A glutamate on a helix of limonene-1,2-epoxide hydrolase lay at the centre of the site addressed by this antibody Fv. All structures and outcomes described here were predicted by computation, and none was measured.

Target sequence: MSNEAVVRAFLKGMEQPLSKVPAHLRASMTDDAVWGNSGFPPCVGIEDIVSKHEMSGEVFGDYVLTAEVFHLAEGPDGVVFTERVDVGRTQAGEEILTVQVVGVFEVRDGKIARWTDYFDPRGLLAGLSELPDVEAYFTGKK

Starting VH and VL: VH: QVQLQESGPGLVKPSETLSLTCTVSGFSSDFLIIHWVRQAPGKGLEWLGVILFSGFARYNTPFTSRLTISVDTSKNQFSLKLSSVTAADTAVYYCARGHNGAFDHWGQGTLVTVSS VL: EIVLTQSPDFQSVTPKEKVTITCRASQSLGDSLHWYQQKPDQSPKLLIKHADELVSGIPSRFSGSGSGTDFTLTINSLEAEDAATYYCQQSATLPATFGQGTKLEIK

Predicted structure:
């Protein structure tokens, strides 16, 4: 499976309620994977990544995040770049966030070893701004 | 494995602040998610709020002006404070561990009676 | 806020009978619906998570089914120890909400 195919399958498998995403993450990412979001400290290791997604579901609801990929390309070193829009919706279909994202993925042995999303945090913060300390949630700081 | 224990005074006077502590053991504290739920005598379950180990919390809407949930990470203790209590706040108060949306471990609960 | 309506509110049942309790949601939950048993003077105990996943250590006579807005808890051959109040709870959106409860008593 090409690195492009691995990343496409990974993003498709993420399109589930957050409560179901941990199983997908464990199946699709390396144990030592790193998940980055621009402007925030990275999550290191599969258990931290899983826990962060679980916490998101617990405090923002068990929403579904879908990714519409406009462009996906693999560079000469095997790194995969994506341009996409991620939309979060409740299970009743109500949109709760929309963010434009450029994502960078590294693949090792058919699994995601690095996943870093770059986005304008103003768009994300505006969508969640009625919630206290949204920045603190994403940084792990009070 | 995971164990939760609520503690606090069983009697609180009207208009005062109800203050409870939940002590949690048997897990990694960095990823703990704690919910507070109460049950008035003979009534159903009412969700009060949730807190992450980082201190990030969400509250049920009727309680946003009176309720504070907090954590002392050095002691694995979660606290609930409910101000300006009335007889309607008489209930058994539970803390529970959240896991993928379900509450898979509950404390034994502690009855708080609001009475003069 | 998502309202969960259980049926029936109360049922008196004979041991060994099959018991069905329903939970109807005011909007779609997917499968983010969980069932609890609460005996008198005890804390709730998780039985079924995510509509149909039996929790480790819970007797196999308990099962759950449903998705979206309509969910069912089934006790297949009731035991005397199953006399309790049963609650559904949704985690699809905050605030978390519970059904009003279904009390089962033994005839």
């Amino acid at each position: 499976m090409s690195n492009e195919a691995v990343v496409r399958a990974f993003l498709k498998g993420m399109e589930q309620p957050l409560s179901k995403v941990p199983a997908h993450l464990r199946a699709s990412m390396t144990d030592d994977a790193v998940w980055g979001n621009s402007g925030f400290p990275p999550c290191v290791g599969i258990e931290d990544i899983v826990s962060k997604h679980e916490m998101s579901g617990e405090v923002f609801g068990d929403y579904v995040l879908t990714a519409e990929v406009f462009h996906l390309a693999e560079g000469p070193d095997g790194v995969v770049f994506t341009e996409r829009v991620d939309v979060g919706r409740t299970q009743a279909g109500e949109e709760i966030l929309t963010v434009q994202v450029v994502g960078v993925f590294e693949v090792r042995d058919g699994k995601i070893a690095r996943w870093t999303d770059y986005f304008d945090p103003r768009g994300l913060l505006a969508g969640l701004s009625e919630l206290p300390d949204v920045e603190a949630y994403f940084t792990g700081k009070k | 494995q995971v164990q939760l224990q609520e503690s606090g005074p069983g009697l609180v006077k009207p208009s005062e602040t109800l203050s409870l502590t939940c002590t949690v053991s048997g897990f990694s504290s960095d990823f703990l998610i704690i919910h507070w739920v109460r049950q008035a005598p003979g009534k159903g379950l009412e969700w009060l709020g949730v807190i992450l180990f980082s201190g990030f919390a969400r509250y049920n809407t009727p309680f946003t002006s009176r309720l504070t949930i907090s954590v002392d990470t050095s002691k694995n203790q979660f606290s609930l404070k409910l101000s300006s209590v009335t007889a309607a706040d008489t209930a058994v108060y539970y803390c529970a561990r959240g896991h993928n949306g379900a509450f898979d471990h509950w404390g034994q609960g502690t009855l708080v009676t609001v009475s003069s | 806020e998502i309202v969960l309506t259980q049926s029936p509110d109360f049922q008196s049942v004979t041991p060994k009978e099959k018991v069905t309790i329903t939970c109807r949601a005011s909007q779609s939950l997917g499968d983010s619906l969980h069932w609890y048993q609460q005996k008198p003077d005890q804390s709730p105990k998780l039985l079924i998570k995510h509509a149909d996943e039996l929790v480790s250590g819970i007797p196999s006579r308990f099962s759950g089914s449903g998705s979206g807005t309509d969910f069912t808890l089934t006790i297949n051959s009731l035991e005397a120890e199953d006399a309790a109040t049963y609650y559904c709870q949704q985690s699809a959106t905050l605030p978390a909400t519970f059904g009003q409860g279904t009390k089962l008593e033994i005839k």

Numbering runs sequentially along each chain rather than by an antibody scheme, and binder residues are marked VH or VL. At the start, that glutamate, target E58, hydrogen-bonded to VH H35 and the backbone of VH N100 and G101. Beside it, VH I33, L52 and F56 covered a hydrophobic patch around target M55, V59 and Y137, while VL met the more polar target S19, K20, D62 and Q91.

Under S to W at position 54 and G to Y at position 98, both in VH, the predicted interface became much weaker. VH S54 had made no steady contact, and VH G98 had only grazed target E58. The variant could not be placed reliably, so crowding near the glutamate was only a possible cause. The start remained the working design.

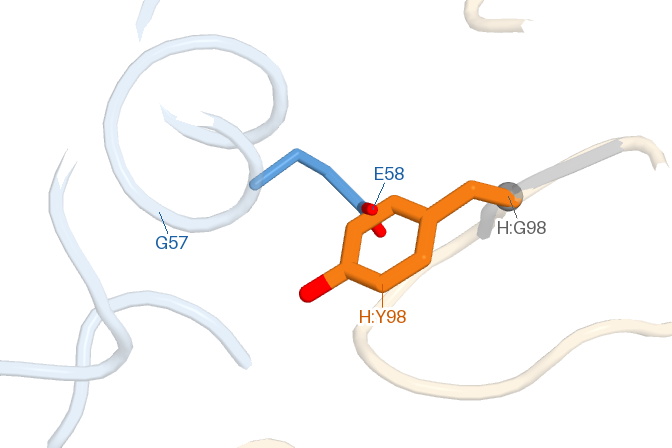
VH G to Y at position 98, overlaid on the earlier pose, with the old side chain gray, the new one orange, and target G57 and E58 blue. The close-ups each come from a single predicted structure, whose polar contacts are dashed; some don't hold up in repeat predictions, and the text doesn't count them.

When the binder carried N to G at VH position 100 and S to Y at VL position 28, its predicted affinity fell. VH G100 kept the backbone hydrogen bond to target E58 but no longer rested against target S19 and E54. VL Y28 made fuller contact with target Q91 and A92, apparently without compensating. Both replacements were dropped.

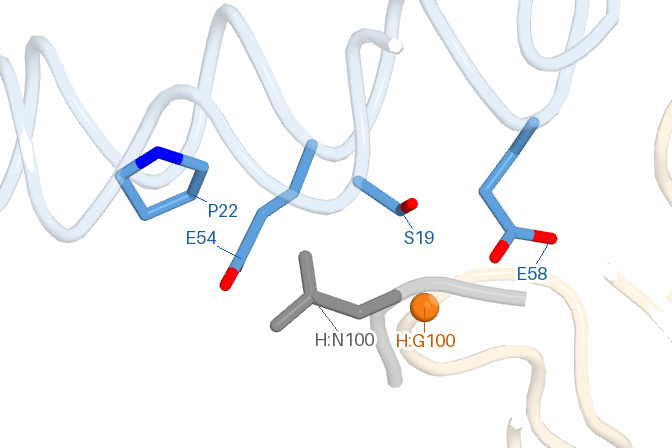
VH N to G at position 100, with target S19, P22, E54 and E58.

In VL, L to V at position 29 and L to P at position 94 improved predicted binding. VL V29 lost the leucine's backbone hydrogen bond to target Q91, while contact at VL position 94 moved from target V59 to F60 and G61. The compact proline ring may have suited that turn, though its effect was not isolated. Both entered the working design.

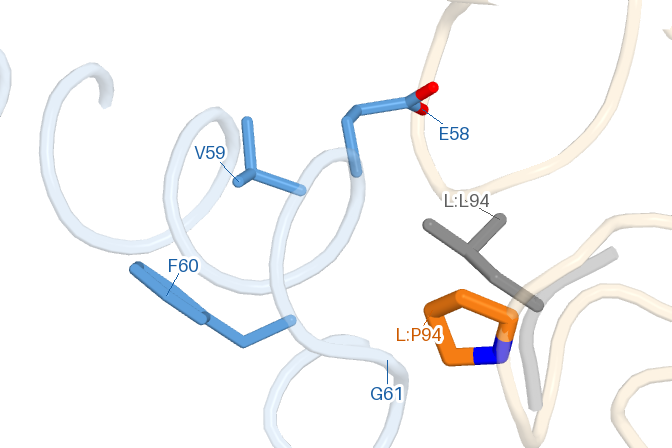
VL L to P at position 94, with target V59, F60 and G61.

The replacements G to S at VH position 98 and S to N at VL position 28 enhanced computed affinity. VH S98 hydrogen-bonded to target E58, and VH H99 traded its backbone bond to that residue for a hydrogen bond to target E54. Where VL S28 had leaned on target A92, asparagine also lay against target Q91 and bonded to its backbone. Either new polar side chain could have helped, and both were carried forward.

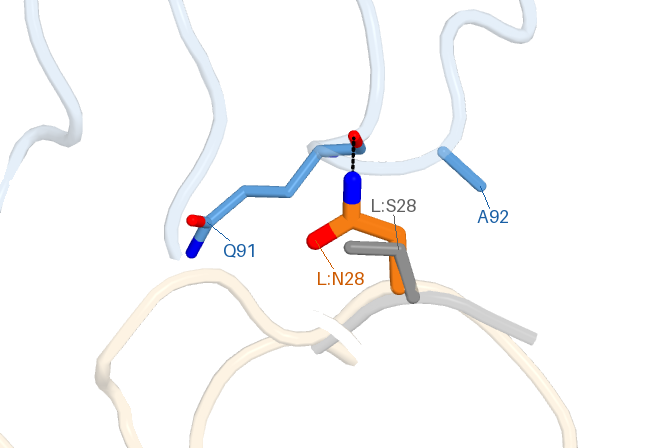
VL S to N at position 28, with target Q91 and A92.

With I to V at position 33 and S to G at position 98 present in VH, the modelled hold tightened. VH V33 touched target M55 and E58, as isoleucine had. The serine's bond to target E58 disappeared, but VH H99 switched back from target E54 to its backbone bond with E58. VH S54 and R58 gained contact with target G140 and V59, respectively. Smaller side chains may have allowed closer seating. This became the working design.

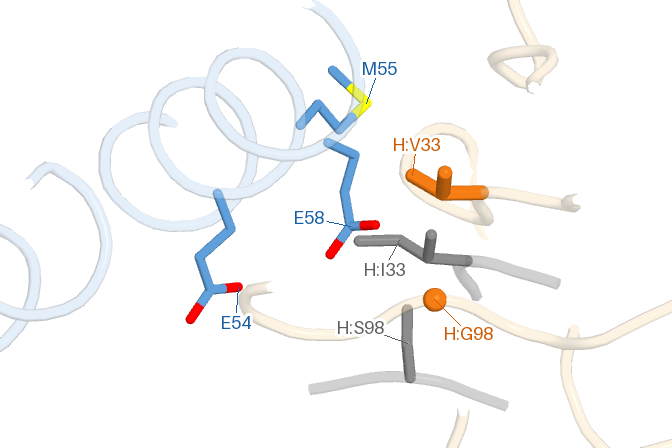
VH I to V at position 33 and S to G at position 98, with target E54, M55 and E58.

Under S to E at VH position 54 and Q to Y at VL position 27, the computed interface weakened. VH E54 formed a salt bridge with target K52 but left target A136, and VL Y27 skimmed target A92 just as glutamine had. Hydrogen bonds from VL S32 to target Q91 and VL S91 to target D62 vanished, perhaps outweighing the new charge pair. Neither replacement was kept.

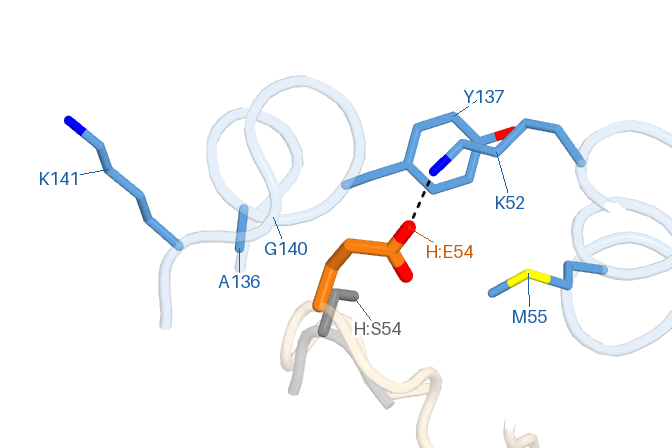
VH S to E at position 54, with target K52, A136 and G140.

When VH carried F to R at position 56 and G to Y at position 98, expected affinity fell sharply, and the variant was discarded. No dependable complex emerged. Arginine removed a ring that had rested on target V59 and Y137, and tyrosine again added bulk near target E58, so either could have been responsible.

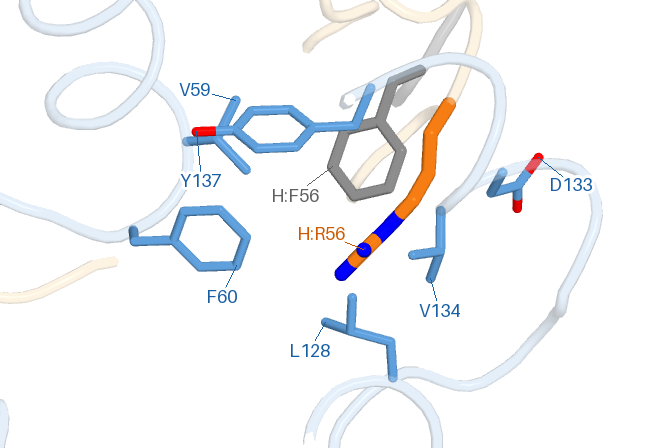
VH F to R at position 56, overlaid on the earlier pose, with target V59, F60 and Y137.

In VH, F to S at position 56 and N to D at position 100 greatly weakened predicted binding. The binding geometry was uncertain. Serine was presumably too small to cover target V59 and Y137, and aspartate put a negative charge on the loop whose backbone had held target E58. The working design stood.

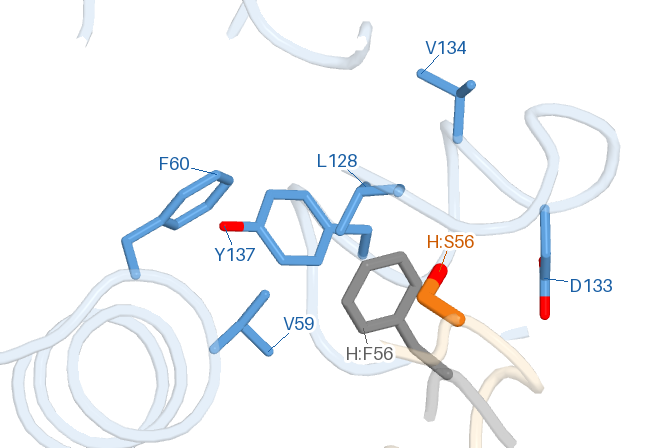
VH F to S at position 56, with target V59, F60 and Y137.

The replacements L to E at VH position 52 and S to G at VL position 91 were roughly neutral for computed affinity and were not adopted. VH E52 still lay against target M55 and V59, plausibly through its methylene groups, but lost target Y137. VL G91 gave up the backbone bond to target D62. The contacts did not explain why these losses cost so little.

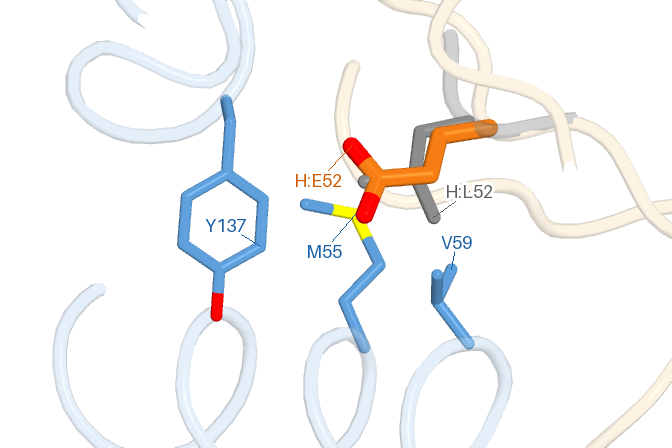
VH L to E at position 52, with target M55, V59 and Y137.

With H to D at position 35 and R to I at position 58 present in VH, the predicted hold loosened greatly. VH D35 set a negative charge beside target E58, where histidine had supplied a hydrogen bond. VH I58 still touched target V59 but could not bond to its backbone as arginine had. Repulsion and the missing bonds probably outweighed a backbone bond gained between VL V29 and target Q91. The pair was dropped.

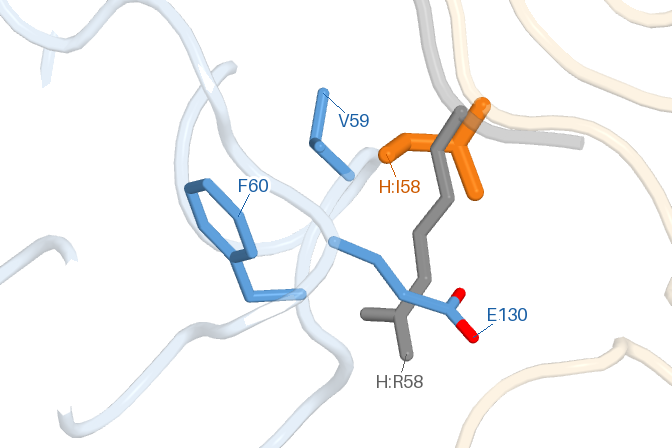
VH R to I at position 58, with target V59, F60 and E130.

Under G to I at position 30 and S to T at position 91 in VL, the modelled interface became far weaker. VL I30 turned a faint touch on target Q91 into close contact and a backbone bond, and VL T91 kept its backbone bond to target D62. VL N28 no longer nestled against target Q91 and A92, suggesting a disturbed loop, but the contacts hardly explained so large a decline. Neither was retained.

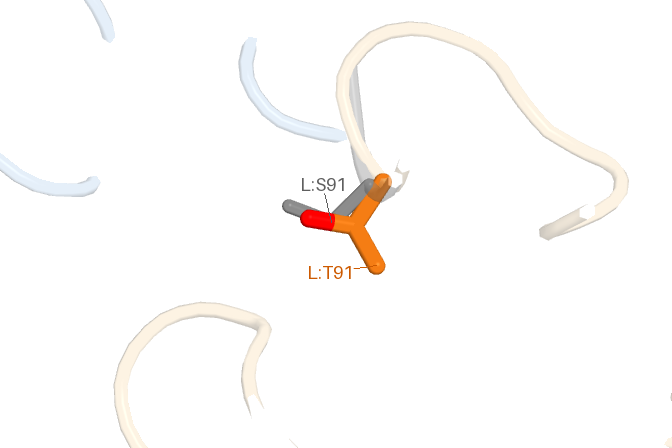
VL S to T at position 91, with no target residue near enough to draw.

When the binder carried G to K at VH position 98 and D to K at VL position 31, predicted affinity dropped steeply. No reliable placement was found. VL D31 had formed a salt bridge with target K20, despite lying near target D62, and lysine would have opposed that former partner. VH K98 may also have lacked room. The working design was unchanged.

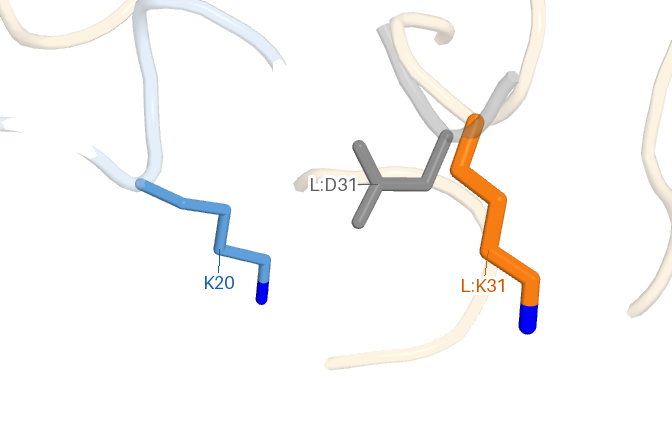
VL D to K at position 31, with target K20.

G to E at VH position 98 and G to L at VL position 30 severely weakened computed binding and were set aside. The glycines had only brushed target E58 and Q91, respectively, and the variant gave no trustworthy structure. Bulk at VH position 98 was again a plausible cause, here with added charge repulsion, although the VL leucine could also have contributed.

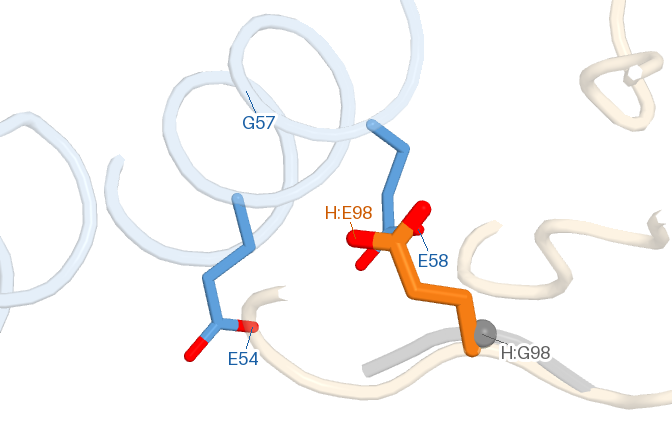
VH G to E at position 98, overlaid on the earlier pose, with target E54, G57 and E58.

The replacements S to P at VH position 54 and S to D at VL position 32 reduced expected affinity. VH P54 lost contact with target A136 and G140. VL D32 kept the hydrogen bond to target Q91 but faced target D62 with a like charge instead of a bond, and VL S91 lost its backbone bond there. That acidic residue probably suited a neutral donor better. Both replacements were dropped.

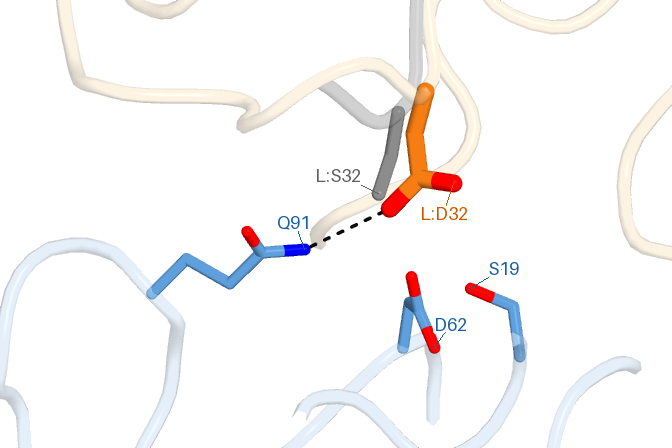
VL S to D at position 32, with target S19, D62 and Q91.

With F to I at position 56 and N to S at position 100 present in VH, the modelled hold loosened. VH S100 preserved the backbone bond to target E58. VH I56 kept target Y137 but left V59 for L131, P132 and A136, while VH L52 lost target Y137 and VH S54 lost target G140. The branched side chain seemed a poorer fit than the flat ring, though it was not tested alone. The variant was not kept.

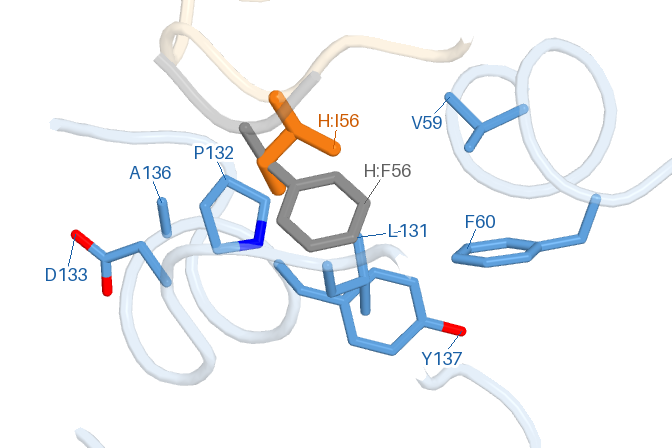
VH F to I at position 56, with target V59, L131, P132, A136 and Y137.

Under L to F at position 52 and F to Y at position 56 in VH, the predicted interface weakened. VH F52 still met target M55, V59 and Y137, VH Y56 still met the latter two, and VH H99 gained a bond to target E54. The contacts offered no explanation, although the larger side chains may have fitted less comfortably. The working design stood.

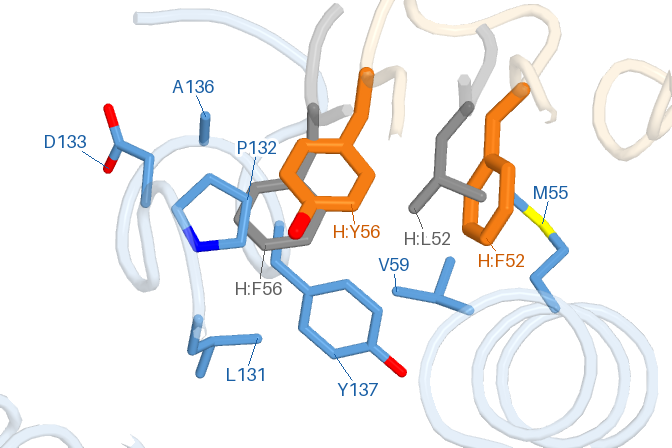
VH L to F at position 52 and F to Y at position 56, with target M55, V59 and Y137.

When VH carried F to N at position 31 and H to K at position 35, computed affinity held about steady. VH N31 surrendered most of the ring's contact with target D48, S51 and M55, and VH V33 also lost target M55. VH K35 replaced the hydrogen bond to target E58 with a salt bridge, so gain and loss may have cancelled. Neither was adopted.

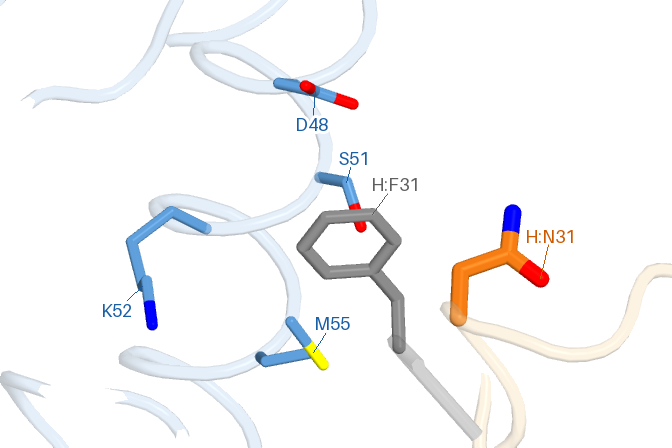
VH F to N at position 31, with target D48, S51 and M55.

The best design overall was the fifth variant, predicted to bind far better than the start. It differed by I to V at VH position 33 and, in VL, S to N at position 28, L to V at position 29 and L to P at position 94.

Final VH and VL: VH: QVQLQESGPGLVKPSETLSLTCTVSGFSSDFLVIHWVRQAPGKGLEWLGVILFSGFARYNTPFTSRLTISVDTSKNQFSLKLSSVTAADTAVYYCARGHNGAFDHWGQGTLVTVSS VL: EIVLTQSPDFQSVTPKEKVTITCRASQNVGDSLHWYQQKPDQSPKLLIKHADELVSGIPSRFSGSGSGTDFTLTINSLEAEDAATYYCQQSATPPATFGQGTKLEIK

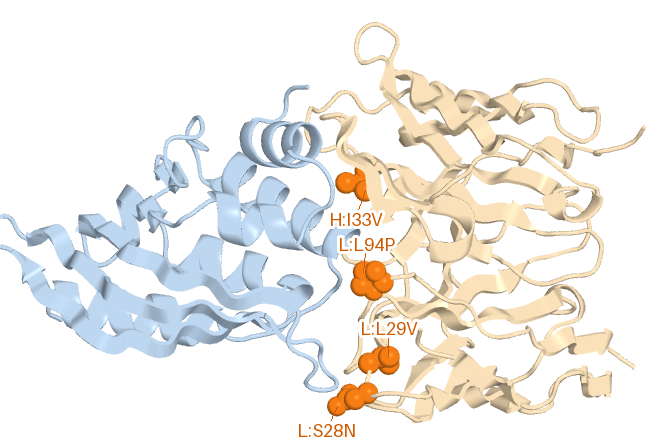
The whole final complex, with the target pale blue, the binder pale orange, and side chains that differ from the start as orange spheres.

The predictions favored surrounding target E58 with hydrogen-bond donors: the backbone of VH positions 99 to 101, and histidine, or possibly lysine, at VH position 35. Nearby they favored a compact VH V33 and a very small residue at VH position 98. The hydrophobic patch suited VH L52 and F56, with VH R58 bonding to the backbone of target V59 and VL P94 against target F60 and G61. The polar edge suited VL N28 at target Q91, VL D31 at target K20 and VL S32 at target D62.

Because replacements came in pairs, these individual preferences remained inferences. On that basis, the predictions favored avoiding bulk at VH position 98 or VL position 30, new acidic side chains beside target E58 or D62, a positive charge facing target K20, and loss of phenylalanine at VH position 56.